The target is a HEPN domain-containing protein from Duncaniella. Its site is a helical surface where hydrophobic side chains lie among polar and charged ones.

Target sequence: MGLTDDDRKAIVCYRIEKAFHTLKEAKDVLSLGHLSLCANRLYYSAFYMASALLINHGHSVNTHAGVLRLINLYFVKEGKLDKNTARLLNILFSMRQQGDYGDTFDYKKDEIEPLIKKDRINAFFFAISDRYTTRLLE

The binder is a 118-residue nanobody with three binding loops, CDR1 to CDR3, on a supporting framework.

Starting sequence: EVQLVESGGGLVQPGGSLTLSCAASGSTSSISIMAWYRQAPGKKRELVAGISSLGITYYADSVKGRFTISRDNAKNSVYLQMNSLRAEDTAVYYCAVIRLGRTFEFHWGQGTLVTVSS

In silico complex, binder last:
Amino acid sequence: MGLTDDDRKAIVCYRIEKAFHTLKEAKDVLSLGHLSLCANRLYYSAFYMASALLINHGHSVNTHAGVLRLINLYFVKEGKLDKNTARLLNILFSMRQQGDYGDTFDYKKDEIEPLIKKDRINAFFFAISDRYTTRLLE
Amino acid sequence: EVQLVESGGGLVQPGGSLTLSCAASGSTSSISIMAWYRQAPGKKRELVAGISSLGITYYADSVKGRFTISRDNAKNSVYLQMNSLRAEDTAVYYCAVIRLGRTFEFHWGQGTLVTVSS
Repeated sequence: MGLTDDDRKAIVCYRIEKAFHTLKEAKDVLSLGHLSLCANRLYYSAFYMASALLINHGHSVNTHAGVLRLINLYFVKEGKLDKNTARLLNILFSMRQQGDYGDTFDYKKDEIEPLIKKDRINAFFFAISDRYTTRLLE
Repeated sequence: EVQLVESGGGLVQPGGSLTLSCAASGSTSSISIMAWYRQAPGKKRELVAGISSLGITYYADSVKGRFTISRDNAKNSVYLQMNSLRAEDTAVYYCAVIRLGRTFEFHWGQGTLVTVSS
């Protein structure tokens, strides 16, 4: 069963709103020192944003790995999204899968803080938002 | 219907400053992202800076440390403070908004010219 065009647009809008709210959560919990929760929130914020782009372009998104593959296939390989921007999603997915608090605490801090403090996650968000703009203009 | 009114462009010397303003009017509920794009002659339009309704900002590498974006949600207005201007900043600057209501909408202003030259 396919979605109507209006239903797809509503889903896309919801996911973009959720992505920005989830990113705000990640930044707030980082300031409180909750590194594992921050990594979780960063991943889901990026995931919501990437999945919304795929849904907007008519793709089905069923798995987290599927989002990574489809972003690479339809945007990175086509030159529509910079591969360094897309690599952020892979980094965050990897952090989510590791899940071990004890042995990787300092490792997560060294990886998480730069993503926020050097604006890498913000750059990812606006690069994805820019692809919506380009599609509408095409 | 969203209308965007840009102002603040003009001619400025290298090293100078300008403030661009853009006010959104009409159906302004659910404006999520406000942004500035620019297009120099012979080049593709590029995202310069963006800001979400939650204050999340983005800057292109070429303008980091020199440009500051801000917004006033009550006035549905976005501002771009441009300092330490360079010749390569010469472009038409466009205000853009993303409205996330029942539908997904992009709206563009008509542009304001910024010229940086001696």

Numbering runs sequentially along each chain and follows no antibody scheme. All structures and binding effects here come from computation, not experiment.

## Variant 1

Problem: Binder I33 in CDR1 rests against target F20, while R102 in CDR3 grazes target D6 and A10. I33Q/R102W would impair recognition of the target. True?

Solution: True, predicted recognition is severely impaired. No reliable pose emerges, so contacts cannot show which swap is responsible. The start remains the running best.

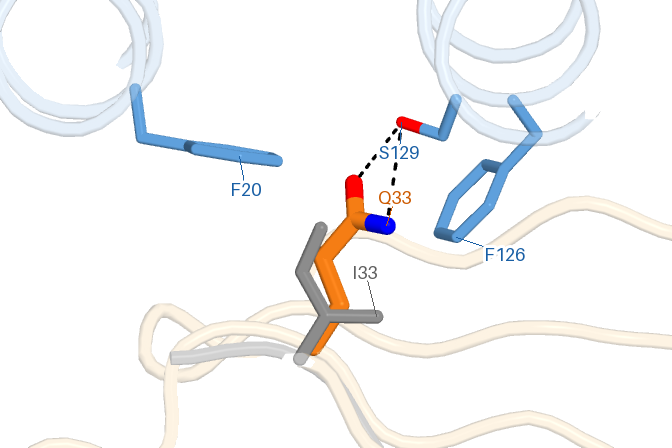
I33Q near target F20, F126 and S129, with the old side chain gray, the new one orange and target residues blue. In every panel, a dashed line is a polar contact in that particular model; the text goes by what most predictions agree on, which may be fewer bonds.

## Variant 2

Problem: Binder R102 only brushes target D6 and A10. Does R102W alone leave binding better or worse than the running best?

Solution: Far worse, by prediction, with no dependable pose. Even a lightly engaged position can matter: perhaps arginine's charge suits target D6, or the loop cannot accommodate tryptophan.

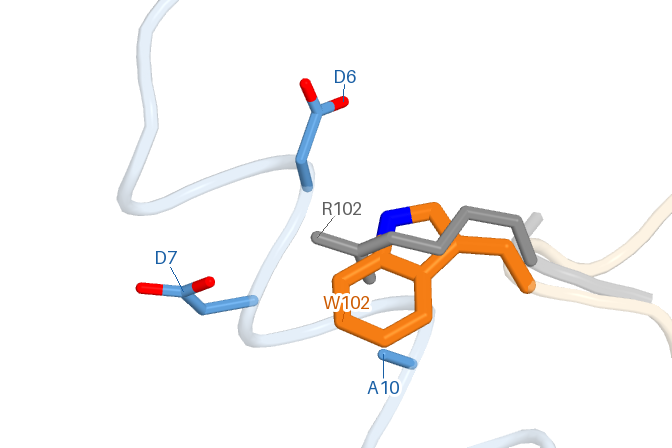
R102W beside target D6, D7 and A10.

## Variant 3

Problem: Binder G50 in CDR2 skims target F126, and F104 in CDR3 contacts target C13, I16, Y132 and L136. How should G50F/F104M rank against the running best?

Solution: Far below it in predicted binding. The complex is too uncertain to interpret. A ring replacing glycine might crowd target F126, but the methionine could also contribute.

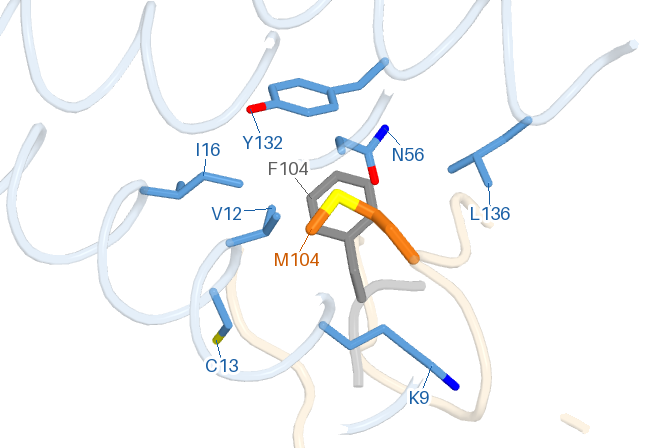
F104M among target C13, I16, Y132 and L136.

## Variant 4

Problem: In the binder's CDR3, I98 makes no consistent contact and F106 lies against target T133. How does I98T/F106T compare with the running best in affinity?

Solution: It is predicted to outperform the running best and replaces it. Binder T106 still meets target T133, T98 stays unengaged, and binder L54 loses target F20. The contacts do not explain the gain, though the ring at 106 appears dispensable.

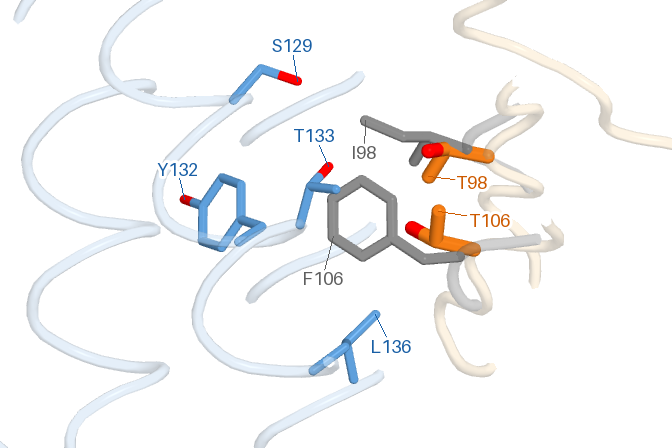
I98T/F106T near target S129, Y132, T133 and L136.

## Variant 5

Problem: Binder I51 in CDR2 grazes target F126, and T106 contacts target T133. Describe the change in predicted affinity from I51V/T106S.

Solution: Predicted affinity rises, and both swaps carry forward. Binder V51 remains marginal, while S106 touches target T133 and L136. Binder T98 gains a hydrogen bond to target T133, and framework Y37 and R45 settle against target D130 and L137, respectively. The smaller serine may allow closer seating, though neither swap is tested alone.

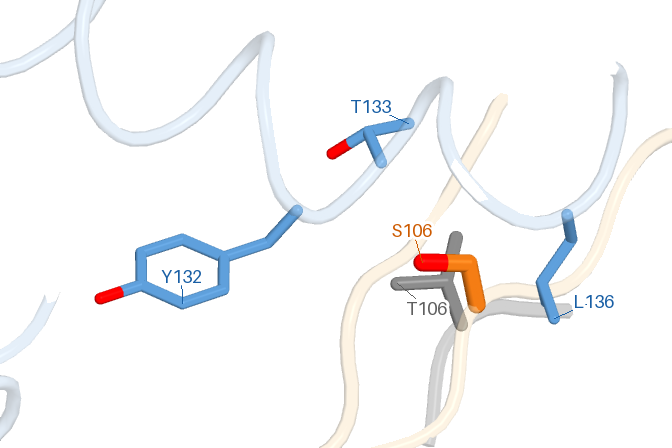
T106S beside target Y132, T133 and L136.

## Variant 6

Problem: Binder S32 in CDR1 just reaches target E17. Does S32R sacrifice binding strength?

Solution: Yes, predicted strength drops sharply, and no credible pose remains. Arginine can pair with glutamate, but a nearby opposite charge guarantees nothing. The long side chain may simply not fit.

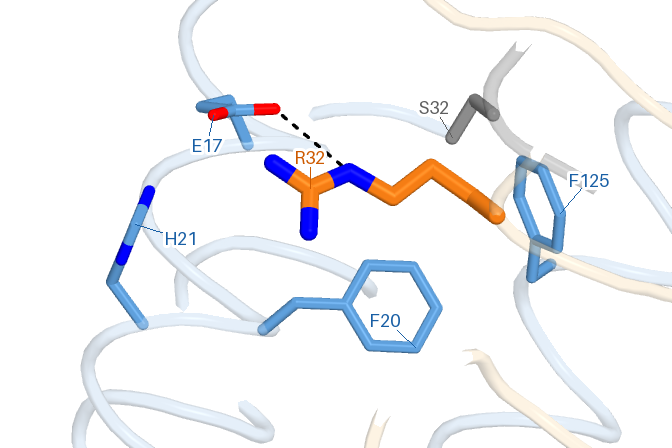
S32R near target E17, F20 and H21.

## Variant 7

Problem: Binder G50 lightly touches target F126, as R102 does target K9 and A10. G50I/R102W would impair recognition. True?

Solution: True, modelled recognition is greatly impaired, leaving no trustworthy pose. R102W is already harmful alone and could account for this, so little can be inferred about G50I.

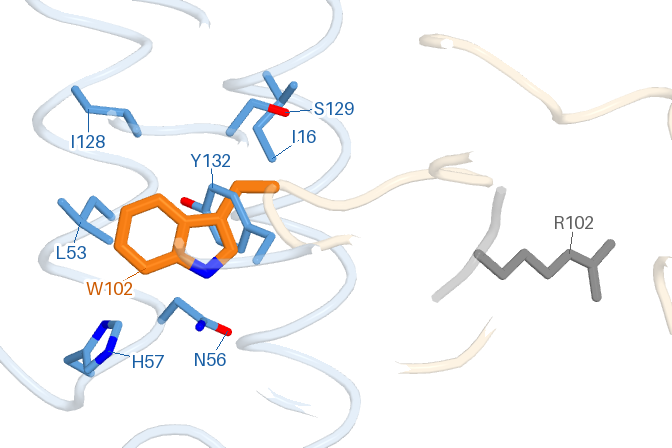
R102W overlaid on the earlier pose, with target I16, I128, S129 and Y132.

## Variant 8

Problem: Binder V51 skims target F126, and F104 now contacts target K9, V12, C13, N56 and Y132. Does V51I/F104L leave binding better or worse?

Solution: Better, by prediction, making this the running best. The restored I51 stays marginal, and L104 keeps only target Y132. Binder L54 regains target F20 but loses K24, and binder I56 loses target K27. A longer contact list need not mean a better design. Leucine may supply hydrophobic surface with less crowding, although its effect is not isolated.

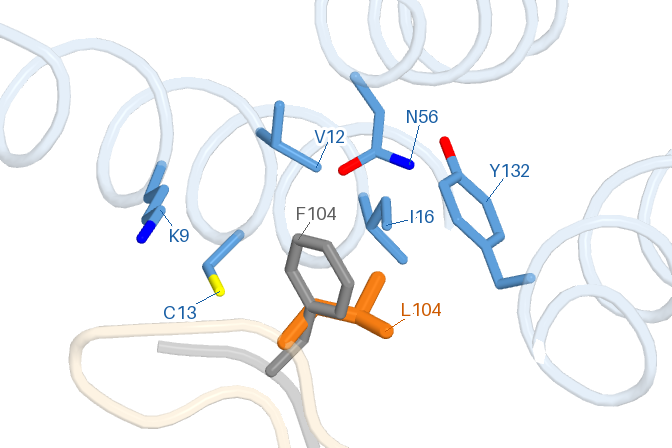
F104L among target K9, V12, C13, N56 and Y132.

## Variant 9

Problem: Binder I33 contacts target F20 and F126, while L100 in CDR3 lies across target C13, I16 and E17. How should I33L/L100W rank against the running best?

Solution: Far below it in predicted binding, with no reliable placement. Both swaps preserve hydrophobic character, which suggests that shape or size matters at one or both positions.

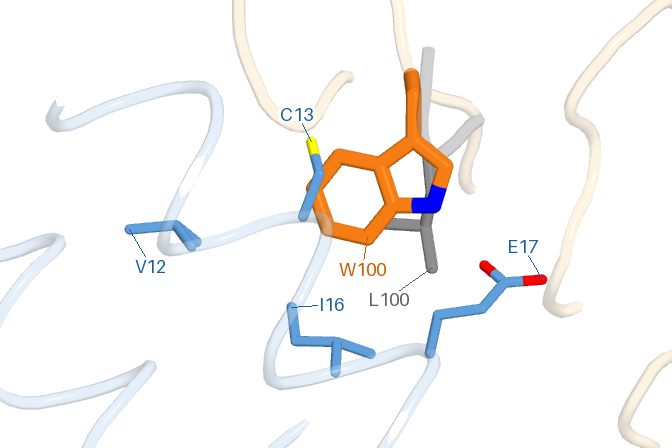
L100W overlaid on the earlier pose, with target C13, I16 and E17.

## Variant 10

Problem: In the binder's CDR2, I56 meets target F20 and L23, and Y58 meets target A123 and F126. How does I56V/Y58N compare with the running best in affinity?

Solution: Its predicted affinity falls far short, and its pose is unresolved. Both swaps shrink side chains covering a hydrophobic patch, so lost packing is a plausible cause.

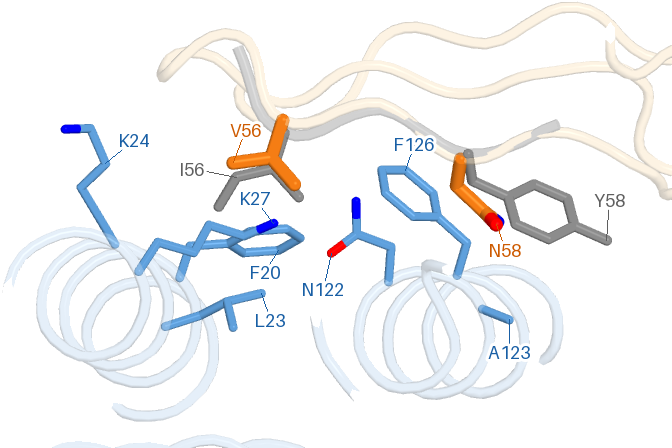
I56V/Y58N overlaid on the earlier pose, with target F20, L23, A123 and F126.

## Variant 11

Problem: Binder S52 and L54 in CDR2 both touch target F20, and L54 also reaches target H21. Describe the change in predicted affinity from S52D/L54D.

Solution: Predicted affinity falls steeply, without a convincing pose. Burying carboxylates against a phenyl ring probably strips them of water while offering little in return.

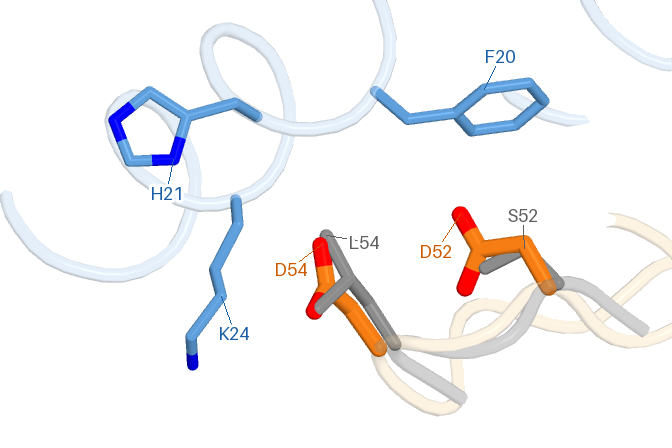
S52D/L54D beside target F20, H21 and K24.

## Variant 12

Problem: Binder S52 sits against target F20, and A96 at the base of CDR3 grazes target T133. Does S52K/A96L sacrifice binding strength?

Solution: Yes, much of the predicted strength is lost, and the placement is uncertain. Either larger side chain might cause crowding, and lysine would also bring charge to an aromatic surface.

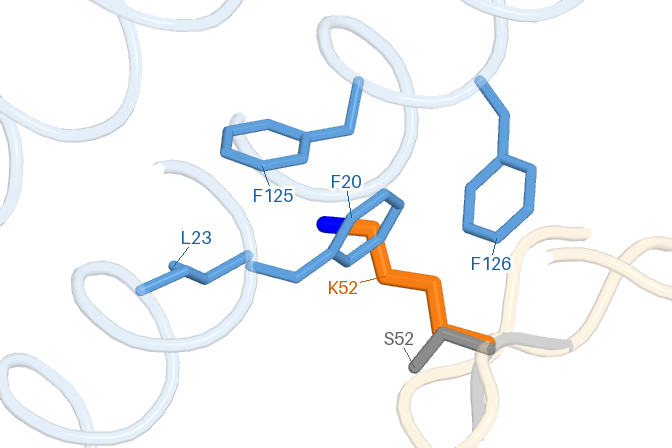
S52K overlaid on the earlier pose, with target F20, L23, F125 and F126.

## Variant 13

Problem: Binder L100 covers target C13, I16 and E17, and L104 touches target Y132. L100F/L104R would impair recognition. True?

Solution: True, predicted recognition suffers heavily, with no dependable pose. Both variants with a ring at 100 fare badly, but each carries a second swap. Here, charge at 104 could equally be responsible.

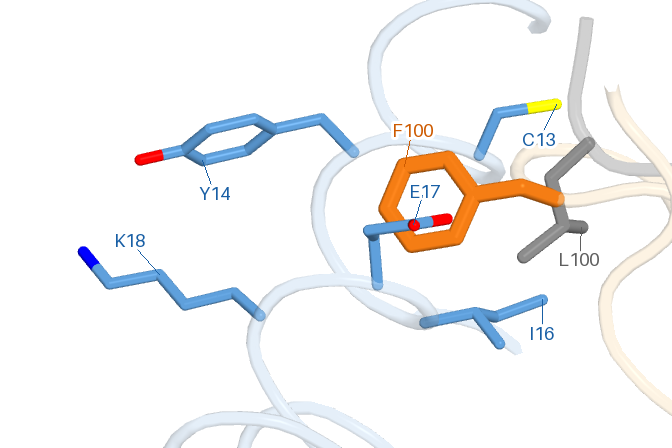
L100F overlaid on the earlier pose, with target C13, I16 and E17.

## Variant 14

Problem: Binder I33 bridges target F20 and F126, while T98 now only brushes target T133. Does I33S/T98L leave binding better or worse?

Solution: Worse, by prediction. Binder S33 loses target F20 and merely skims F126 and S129, while binder L98 reaches target Y132. Binder L104 gains target I16, and S106 hydrogen-bonds to the backbone of target T133, but binder L54 and W108 lose target F20 and L137, respectively. Uncovering the target's aromatic patch may outweigh the gains.

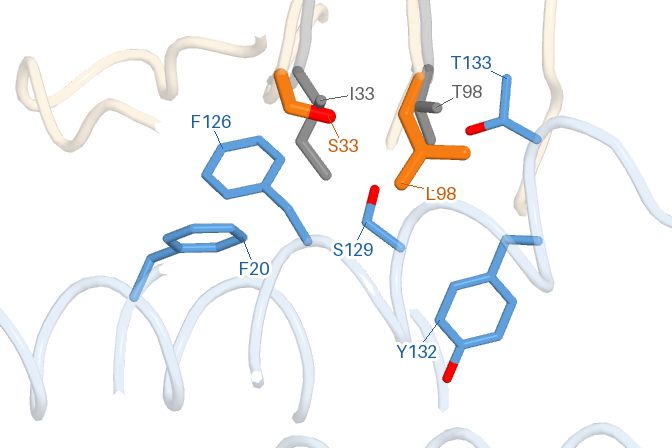
I33S/T98L with target F20, F126, S129, Y132 and T133.

## Variant 15

Problem: In the binder's CDR3, R99 has no lasting contact and S106 touches target T133. How should R99T/S106I rank against the running best?

Solution: About level in predicted binding, so neither swap is kept. Binder T99 stays unengaged, and I106 adds target Y132. Binder L54 trades target F20 for K24, and binder Y37 loses target T134. Position 106 apparently need not be polar.

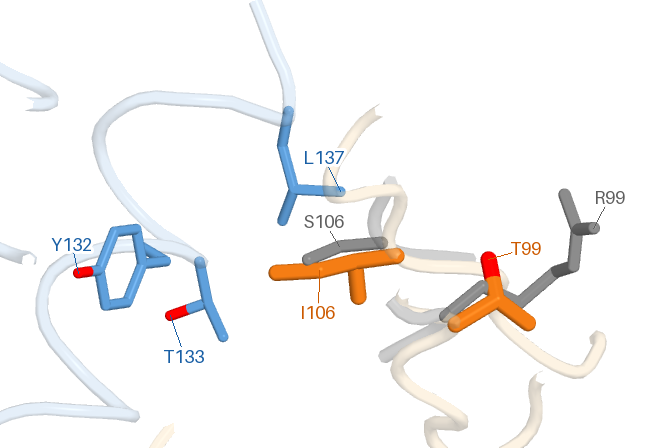
R99T/S106I with target Y132, T133 and L137.

## Variant 16

Problem: Binder T98 makes only glancing contact with target T133. How does T98I compare with the running best in affinity?

Solution: It is predicted to outperform the running best and is kept. Binder I98 nestles against target S129 and T133, while binder Y37 gains a hydrogen bond to target T133 and loses T134. Isoleucine probably fills the space better than threonine. This suggests that F106T drives the gain in variant 4, although the surrounding sequence differs.

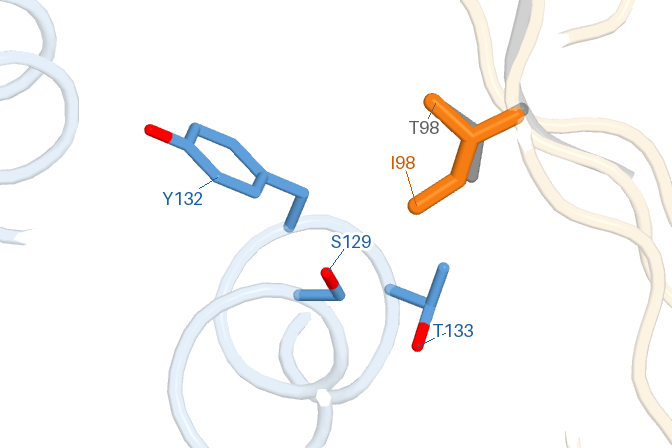
T98I beside target S129, Y132 and T133.

## What the target favors

Variant 16 is the overall best, with predicted binding far better than the start. Because binder positions 51 and 98 return to isoleucine, its net change is just F104L/F106S.

Final sequence: EVQLVESGGGLVQPGGSLTLSCAASGSTSSISIMAWYRQAPGKKRELVAGISSLGITYYADSVKGRFTISRDNAKNSVYLQMNSLRAEDTAVYYCAVIRLGRTLESHWGQGTLVTVSS

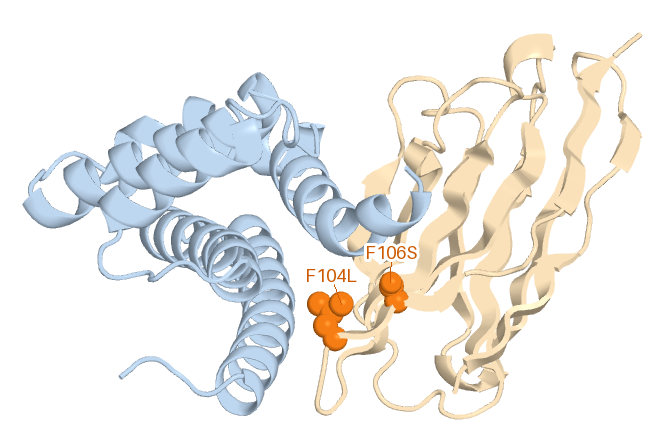
The whole final complex, with the target pale blue, the binder pale orange and the F104L/F106S side chains as orange spheres.

The predictions favor hydrophobic cover over target F20, L23 and F126, supplied by binder I33, L54, I56 and Y58, with a small, neutral S52 alongside. Hydrogen bonds complement this packing, from binder Y37 to target D130 and T133, and from the backbone of binder T57 to target N122.

In CDR3, they favor aliphatic side chains: I98 against target S129 and T133, L100 against target C13, I16 and E17, and L104 against target Y132. Serine suits binder position 106, which joins framework W108 against target T133, and isoleucine appears tolerable there.

The clearest binder swaps to avoid are S32R and R102W, each strongly disfavored alone. Paired swaps also caution, less conclusively, against charge at 52, 54 or 104, extra bulk at 50, 96 or 100, replacing I33, and trimming I56 and Y58.